# Fitting a minibinder to a sulfur carrier protein

How can a small helical protein grip a surface that mixes exposed hydrophobic side chains, charged groups and bare loop backbone? It must cover the greasy parts while replacing the hydrogen bonds that buried polar groups once made with water. That was the problem posed by the molybdopterin synthase sulfur carrier subunit from Burkholderiales.

Target sequence: MTPTIELLAFGGTREIVGAAQISFPLALTCTADHLLDTLCLHYPALAPRRQVLRLAVNGAYVGPDAQVSPGDEVALIPPVSGG

Starting binder, 94 residues: RFLAEFEETMADFRDYARRKRRTRPALRRAARSLLWGLVDTALPRRFEERLGPAADGVSEATKHAFLREEMGFDDATIARLDAIVDRTVEEILQ

Modelled complex:
């Protein structure tokens, strides 16, 4: 079995990921910040907005040092357009 | 423009969460986490500088004052955001 997270994508990030929900590979626990970097490598269209991307993990809005583990539900929070 | 982004995010969340079995408190927490995350993306430098990236441990009164001062939301708009959260949760539970 391949360790994964359940990645949820909303709004404009849903268009980039290509689905509202996917299983995304994550072999080992990492930080939210590391996961965001990994997502930007996998989905290059996210990279221009890397600095304003945010995550929620298992229904909780988290900071960059939060742990993300295989089996977690991870929401990729879209940046608000404007400004 | 924030309300439109928030309503779209809540609609996406509703469509996802209907396929899951979750309690009302868990759904409300998740919806509110999405709200707060969107706020943080709108004002990331100032929000992060004052409250930290996650806004963890910040009282509801402080969060509402922040929305009034930094986003320019009146009390009716803030109440509407809370109502959208509650309506979304109830729609999921139906």
């Amino acid at each position: 079995m391949t360790p994964t997270i359940e990645l949820l994508a909303f709004g404009g990030t849903r268009e980039i990921v290509g689905a509202a929900q996917i299983s995304f590979p994550l072999a080992l626990t990492c930080t939210a910040d590391h996961l965001l970097d990994t997502l930007c490598l996998h989905y290059p269209a996210l990279a221009p907005r890397r600095q304003v991307l945010r995550l929620a993990v298992n229904g909780a809005y988290v900071g960059p040092d939060a742990q993300v583990s295989p089996g977690d539900e991870v929401a990729l929070i879209p940046p608000v357009s404007g400004g | 423009r924030f309300l439109a982004e928030f309503e779209e995010t809540m609609a996406d969340f509703r469509d996802y969460a209907r396929r899951k079995r979750r309690t009302r408190p868990a759904l409300r927490r998740a919806a509110r986490s999405l709200l707060w995350g969107l706020v943080d993306t709108a004002l990331p430098r100032r929000f992060e500088e004052r409250l930290g990236p996650a806004a963890d441990g910040v009282s509801e009164a402080t969060k509402h004052a922040f929305l009034r001062e930094e986003m320019g939301f009146d009390d009716a708009t803030i109440a509407r955001l809370d109502a959208i959260v509650d309506r979304t949760v109830e729609e999921i539970l139906q």

All structures were computed, and each effect described here rests on a model's assessment of the predicted interface, with nothing measured. Each trial made substitutions in the binder and was compared with the working design, the best one up to that point.

## 1. Asp12 to Glu, Tyr16 to Leu, Trp36 to Gln

In the binder's first helix, Asp12 touched the target's Phe10, Gly11 and Arg14, while Tyr16 lay against Leu8 and Gln21 and hydrogen-bonded to Glu6 and Glu73. Trp36, in the second helix, grazed target Tyr61.

The variant was predicted to bind more tightly and became the working design. Glu12 kept its partners and added packing against Arg14, Leu16 met Phe10 and Ala20, and Gln36 settled against Tyr61. Better coverage of the two target rings may have outweighed the lost hydrogen bonds, though no substitution was isolated.

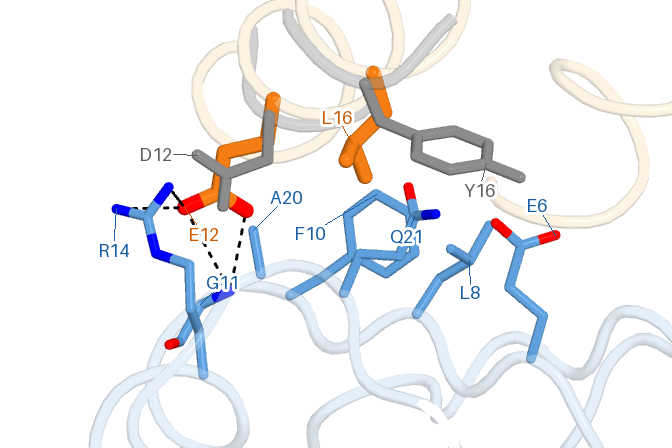
Tyr16 to Leu and Asp12 to Glu, with old side chains gray, new ones orange, and target residues, including Leu8, Phe10, Arg14 and Ala20, blue. Each close-up shows one of several predicted models, with close polar atoms joined by dashes; only those that persist from model to model count as bonds in the text.

## 2. Ser33 to Ile, Leu34 to Met, Gln36 to Trp

All three sat in the second helix. Ser33 hydrogen-bonded to the backbone of target Gly59 and Tyr61, Leu34 touched Phe10 and Ile77, and Gln36 leaned on Tyr61.

Together the substitutions were expected to hurt greatly. The binder could no longer be placed reliably, leaving no new contacts to interpret. Isoleucine lacks serine's hydroxyl, so lost backbone hydrogen bonds were one plausible cause.

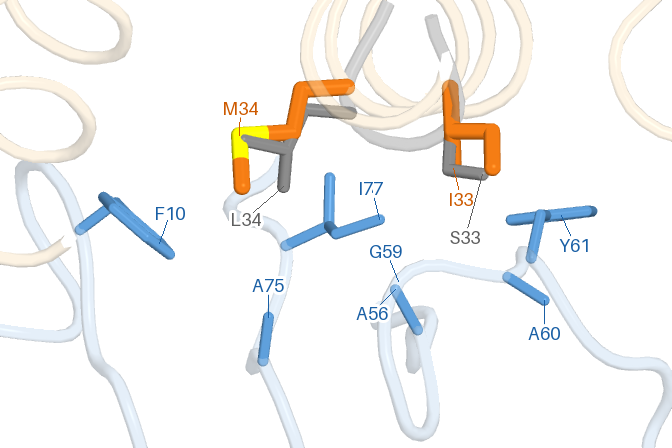
Ser33 to Ile and Leu34 to Met, with target Phe10, Gly59, Tyr61 and Ile77.

## 3. Leu34 to Glu, Leu38 to Met, Glu48 to Trp

Between them, the two leucines covered the target's Phe10, Ile77, Pro78 and Val80. Glu48, in the third helix, only brushed target Gln51 and Arg54.

This variant was expected to be a much weaker binder, and its placement was uncertain. Putting a carboxylate at position 34, against a hydrophobic patch, may have been costly, since a buried charge must shed its water.

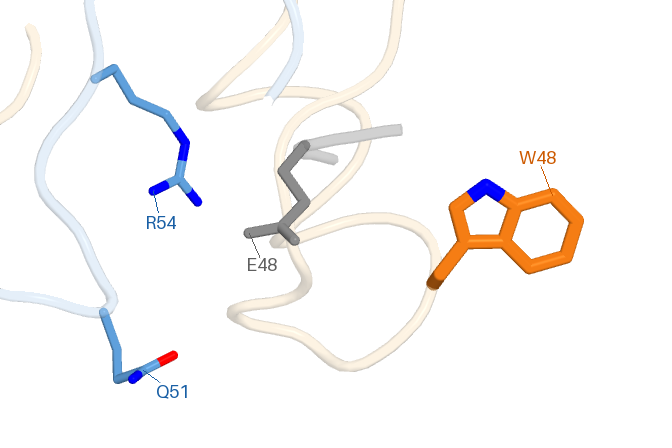
Glu48 to Trp near target Gln51 and Arg54, with the variant superimposed on the earlier design's pose.

## 4. Arg1 to Ser, Phe13 to Trp

The binder's terminal Arg1 had no lasting contact with the target, and Phe13, in the first helix, scarcely reached target Phe10.

The pair was expected to enhance affinity and was carried forward. Trp13 now rested on Phe10, while binder Leu34 lost its contact with that ring. Ser1 remained uninvolved, which suggested, without proving, that the gain came from the larger indole's reach.

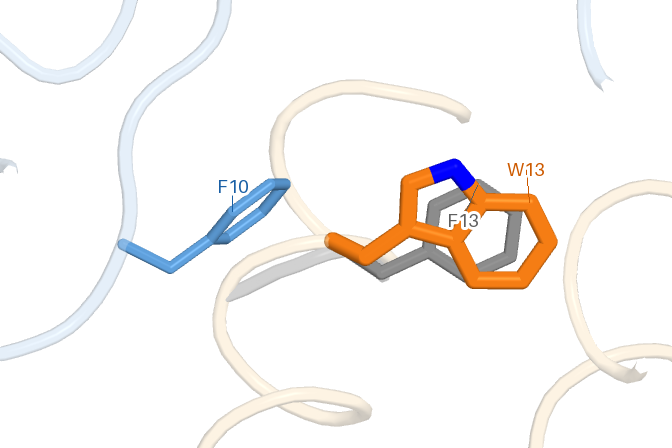
Phe13 to Trp beside target Phe10.

## 5. Glu5 to Asp, Val39 to Gln, Lys63 to Ile

Glu5, in the first helix, touched target Val80 and hydrogen-bonded to the Ser81 backbone. Val39 and Lys63, in the second and fourth helices, had no regular target partners.

Predicted binding was far weaker, with no dependable bound arrangement. The contacts did not reveal why. Residues away from an interface can support the binder's fold, so the one contacting position could not simply be blamed.

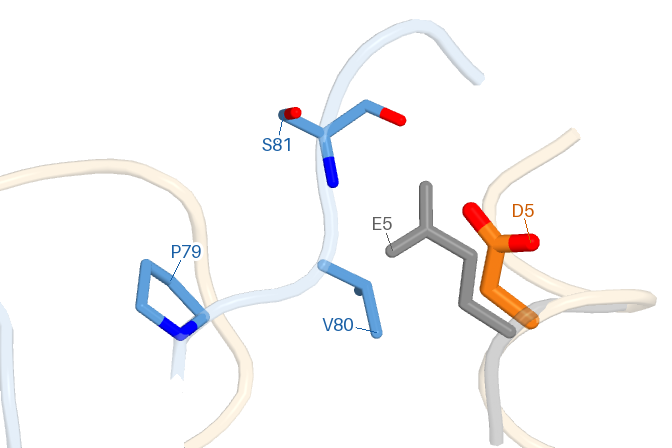
Glu5 to Asp, with target Pro79, Val80 and Ser81.

## 6. Glu5 to Asn, Glu12 to Asp

Glu5 held the target's tail at Val80 and Ser81. Glu12 touched target Phe10, hydrogen-bonded to the Gly11 backbone and formed a salt bridge with Arg14.

These substitutions were expected to reduce affinity. Asp12 preserved those interactions, whereas Asn5 lost the Ser81 bond and only skimmed Val80. A looser hold on the tail was the likelier explanation.

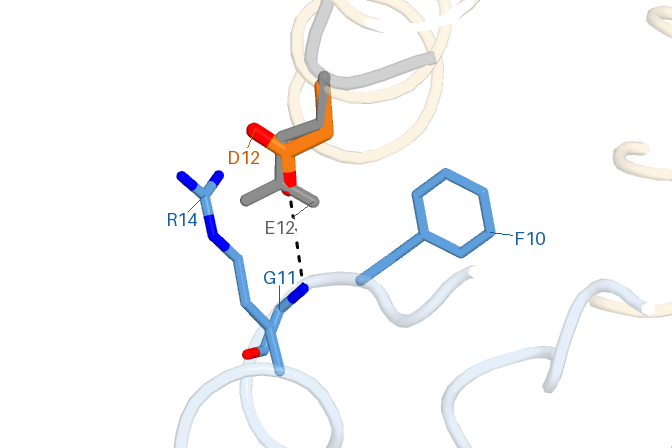
Glu12 to Asp, with target Phe10, Gly11 and Arg14.

## 7. Arg29 to Glu, Gln36 to Met, Leu38 to Ala, Thr41 to Val

Along the second helix, Arg29 grazed target Gly59 and Ala60, Gln36 met Tyr61, and Leu38 covered Ile77, Pro78 and Val80. Thr41 touched target Arg54 and Pro79 and hydrogen-bonded to the Val80 backbone.

The variant was predicted to bind much more weakly, and no trustworthy complex emerged. Alanine removed hydrophobic bulk and valine removed a hydroxyl. Either could have loosened the tail, but four simultaneous substitutions left the cause open.

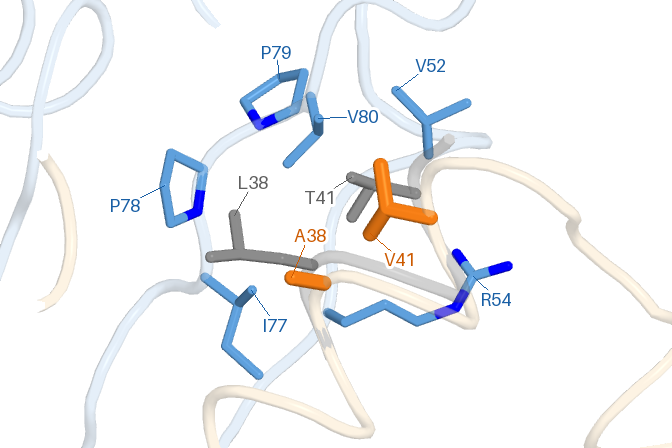
Thr41 to Val and Leu38 to Ala, with target Arg54 and Ile77 through Val80.

## 8. Glu5 to Lys, Leu51 to Phe

This trial reversed the charge of Glu5, the partner of target Val80 and Ser81, and enlarged Leu51, a third-helix residue without consistent target contact.

A weaker binder was expected. Lys5 made only glancing contact with the tail, although binder Glu48 gained a salt bridge to target Arg54. Lysine's charged amine cannot accept a backbone hydrogen bond, which probably contributed.

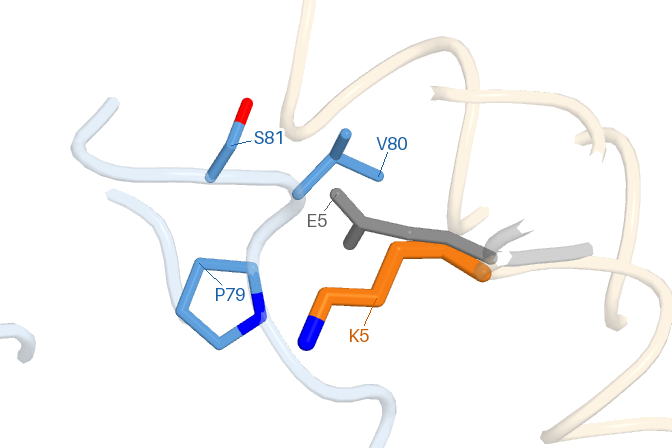
Glu5 to Lys beside target Pro79, Val80 and Ser81.

## 9. Glu5 to Met, Gly37 to Tyr, Asp40 to Val

Glu5 bonded to target Ser81. In the second helix, Gly37 lay just within reach of target Arg54, Tyr61 and Ile77, and Asp40 hydrogen-bonded to Tyr61.

The combination was expected to reduce affinity sharply, and the binder found no reliable position. Two hydrogen-bonding side chains were gone, and tyrosine may have been too large for the space beside glycine.

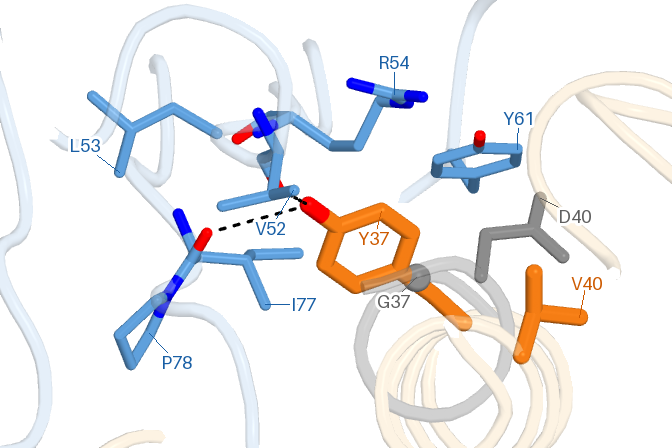
Gly37 to Tyr and Asp40 to Val, with target Arg54, Tyr61 and Ile77.

## 10. Glu5 to Tyr, Ser33 to Asp

Both original side chains hydrogen-bonded to target backbone, Glu5 at Ser81 and Ser33 at Gly59 and Tyr61.

Much weaker binding was predicted, with a complex too uncertain to inspect. Both attachments may have suffered: tyrosine is a poor mimic of a carboxylate, and charged aspartate cannot donate a hydrogen bond as serine does.

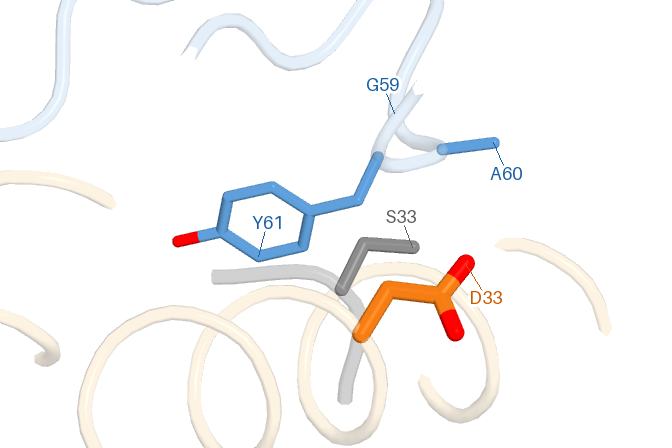
Ser33 to Asp, with target Gly59, Ala60 and Tyr61.

## 11. Ser33 to Ala, Thr41 to Ile, Leu51 to Phe

Ser33 bonded to the target backbone at Gly59 and Tyr61, and Thr41 did so at Val80. Leu51 had no steady partner on the target.

The set was expected to hurt substantially. Ala33 still touched Ala60 and Tyr61, and Ile41 spread across Val52, Arg54, Ile77, Pro79 and Val80, but the hydrogen bonds at both positions vanished. Broader packing apparently could not replace the hydroxyls.

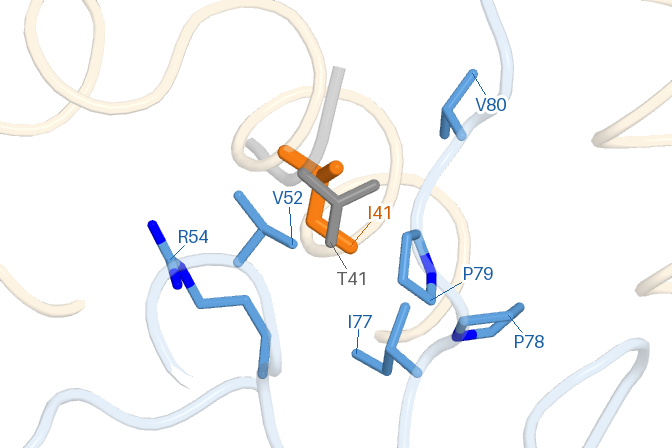
Thr41 to Ile, with target Val52, Arg54 and Ile77 through Val80.

## 12. Thr9 to Leu, Leu38 to Phe, Arg45 to Glu

Thr9, in the first helix, touched target Phe10, and Leu38 lay on Ile77, Pro78 and Val80. Arg45, in the third helix, made no persistent target contact.

Predicted to bind more tightly, this variant replaced the working design from trial 4. Leu9 spanned Phe10 and Pro78, while Phe38 kept the old leucine's partners. The larger hydrophobic side chains may have filled this patch better, though their effects were inseparable from the charge reversal.

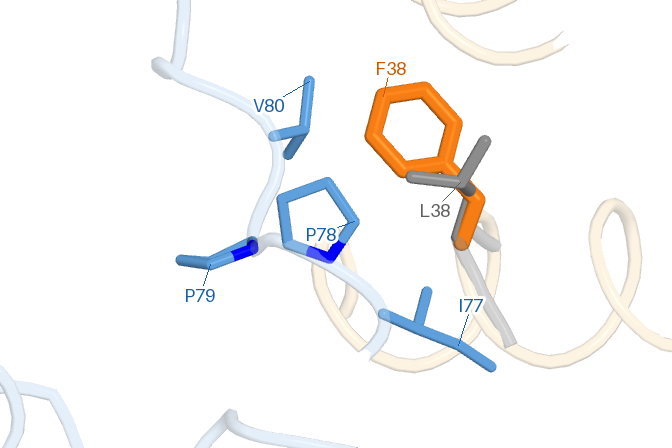
Leu38 to Phe, with target Ile77, Pro78, Pro79 and Val80.

## 13. Ser1 to Asp, Phe2 to Met

At the binder's amino terminus, Ser1 lightly touched target Gly83, and Phe2 by now only brushed Val80.

The substitutions were expected to reduce affinity greatly. Asp1 had no stable contact, Met2 lay against Val80, and binder Pro53 lost touch with target Tyr61 and Val62. These modest changes did not explain so large a loss.

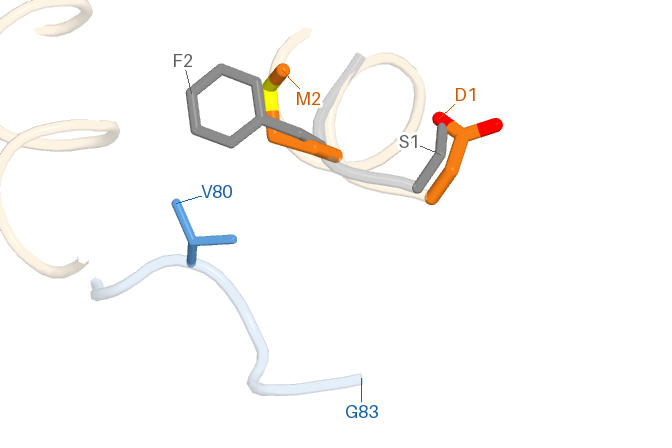
Phe2 to Met and Ser1 to Asp, with target Val80 and Gly83.

## 14. Phe38 to Trp, Thr41 to Val

Phe38 covered target Ile77, Pro78 and Val80. One helical turn away, Thr41 touched Arg54 and Pro79 and bonded to the Val80 backbone.

The result was expected to be a weaker binder. Trp38 shifted to Pro79 and Val80, gaining a main-chain hydrogen bond with the latter, while Val41 touched Val52 and Pro79. Losing the threonine hydroxyl fitted trials 7 and 11, but the shifted ring could also have mattered.

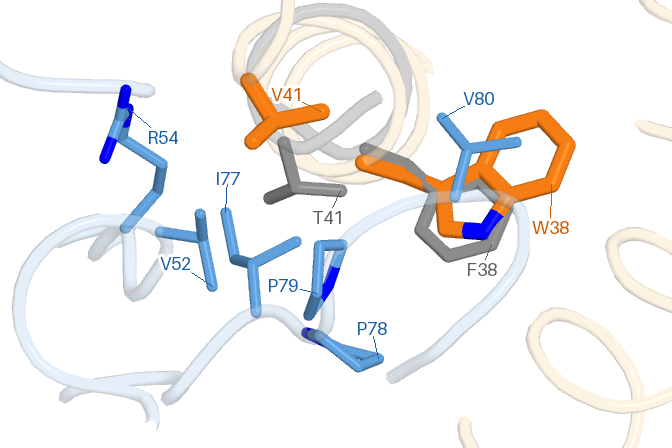
Thr41 to Val and Phe38 to Trp, with target Val52, Arg54 and Ile77 through Val80.

## 15. Glu5 to Asp, Leu43 to Gln, Asp56 to Ser, Glu90 to Ala

Glu5 now hydrogen-bonded to both backbone and side chain of target Ser81. The binder's loop residues Leu43 and Asp56, and Glu90 in its fifth helix, lacked regular target contacts.

The group was expected to help and was kept. Asp5 retained the Ser81 bonds and added the Gly82 backbone. Binder Asp40 regained a salt bridge to target Arg54, lost in trial 1, and binder Phe47 met Tyr61. The shorter carboxylate seemed to suit the tail, suggesting that trial 5 reflected its other substitutions or the earlier background.

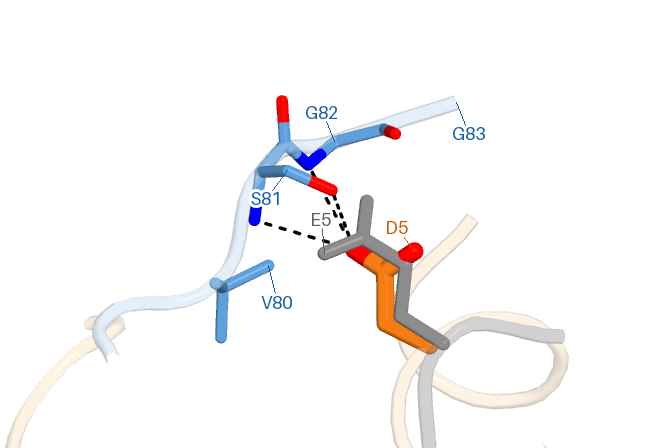
Glu5 to Asp, with target Val80, Ser81, Gly82 and Gly83.

## 16. Leu16 to Phe, Phe47 to Ile

Leu16 nestled among target Leu8, Phe10 and Ala20, and Phe47, in the third helix, rested on Tyr61.

This pair was predicted to bind far more weakly. Phe16 left Phe10 for Glu6, Leu8, Gln21 and Glu73, resembling the original tyrosine without its hydrogen bonds. Ile47 lost Tyr61, and salt bridges from binder Lys20 to Glu73 and Asp40 to Arg54 disappeared. Poorer coverage of either target ring could have contributed.

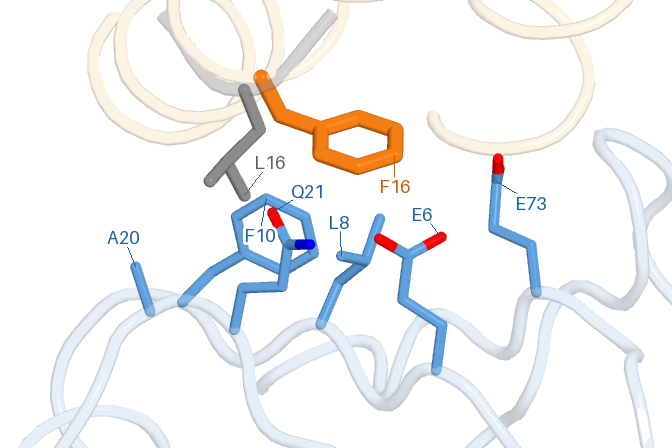
Leu16 to Phe, with target Glu6, Leu8, Phe10, Ala20, Gln21 and Glu73.

## The final design and what the target favored

The working design from trial 15 was the best overall. Its interface was confidently modelled, and it was predicted to bind far more tightly than the start.

Final sequence: SFLADFEELMAEWRDLARRKRRTRPALRRAARSLLQGFVDTAQPERFEERLGPAASGVSEATKHAFLREEMGFDDATIARLDAIVDRTVAEILQ

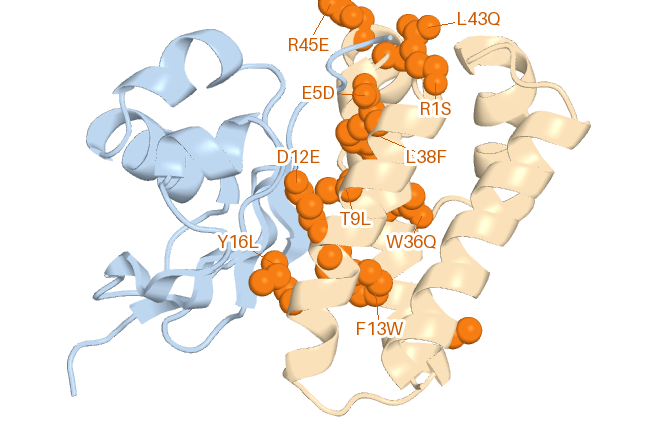
The final complex, with the target pale blue, the binder pale orange and side chains that differ from the start as orange spheres.

Because substitutions came in groups, preferences at single positions remained inferences. The predictions favored hydrophobic cover around target Phe10, supplied by binder Leu9, Trp13 and Leu16, with Leu34 and Phe38 continuing it over target Ile77 and Val80. Binder Gln36, Asp40 and Phe47 gathered around target Tyr61. Charges were matched too, with binder Lys20 and Arg22 facing target Glu6 and Glu73, and Asp40 facing Arg54.

Exposed target backbone called for polar side chains on the binder: a carboxylate at position 5 for Ser81 and Gly82, another at 12 for Gly11, and small hydroxyl-bearing residues at 33 and 41. The predictions disfavored designs that traded those hydroxyls for hydrocarbon, removed the acid at 5, put a phenyl ring at 16, introduced charge at 34 or crowded 37. They favored added hydrophobic contact where the hydrogen bonds to the target's backbone survived.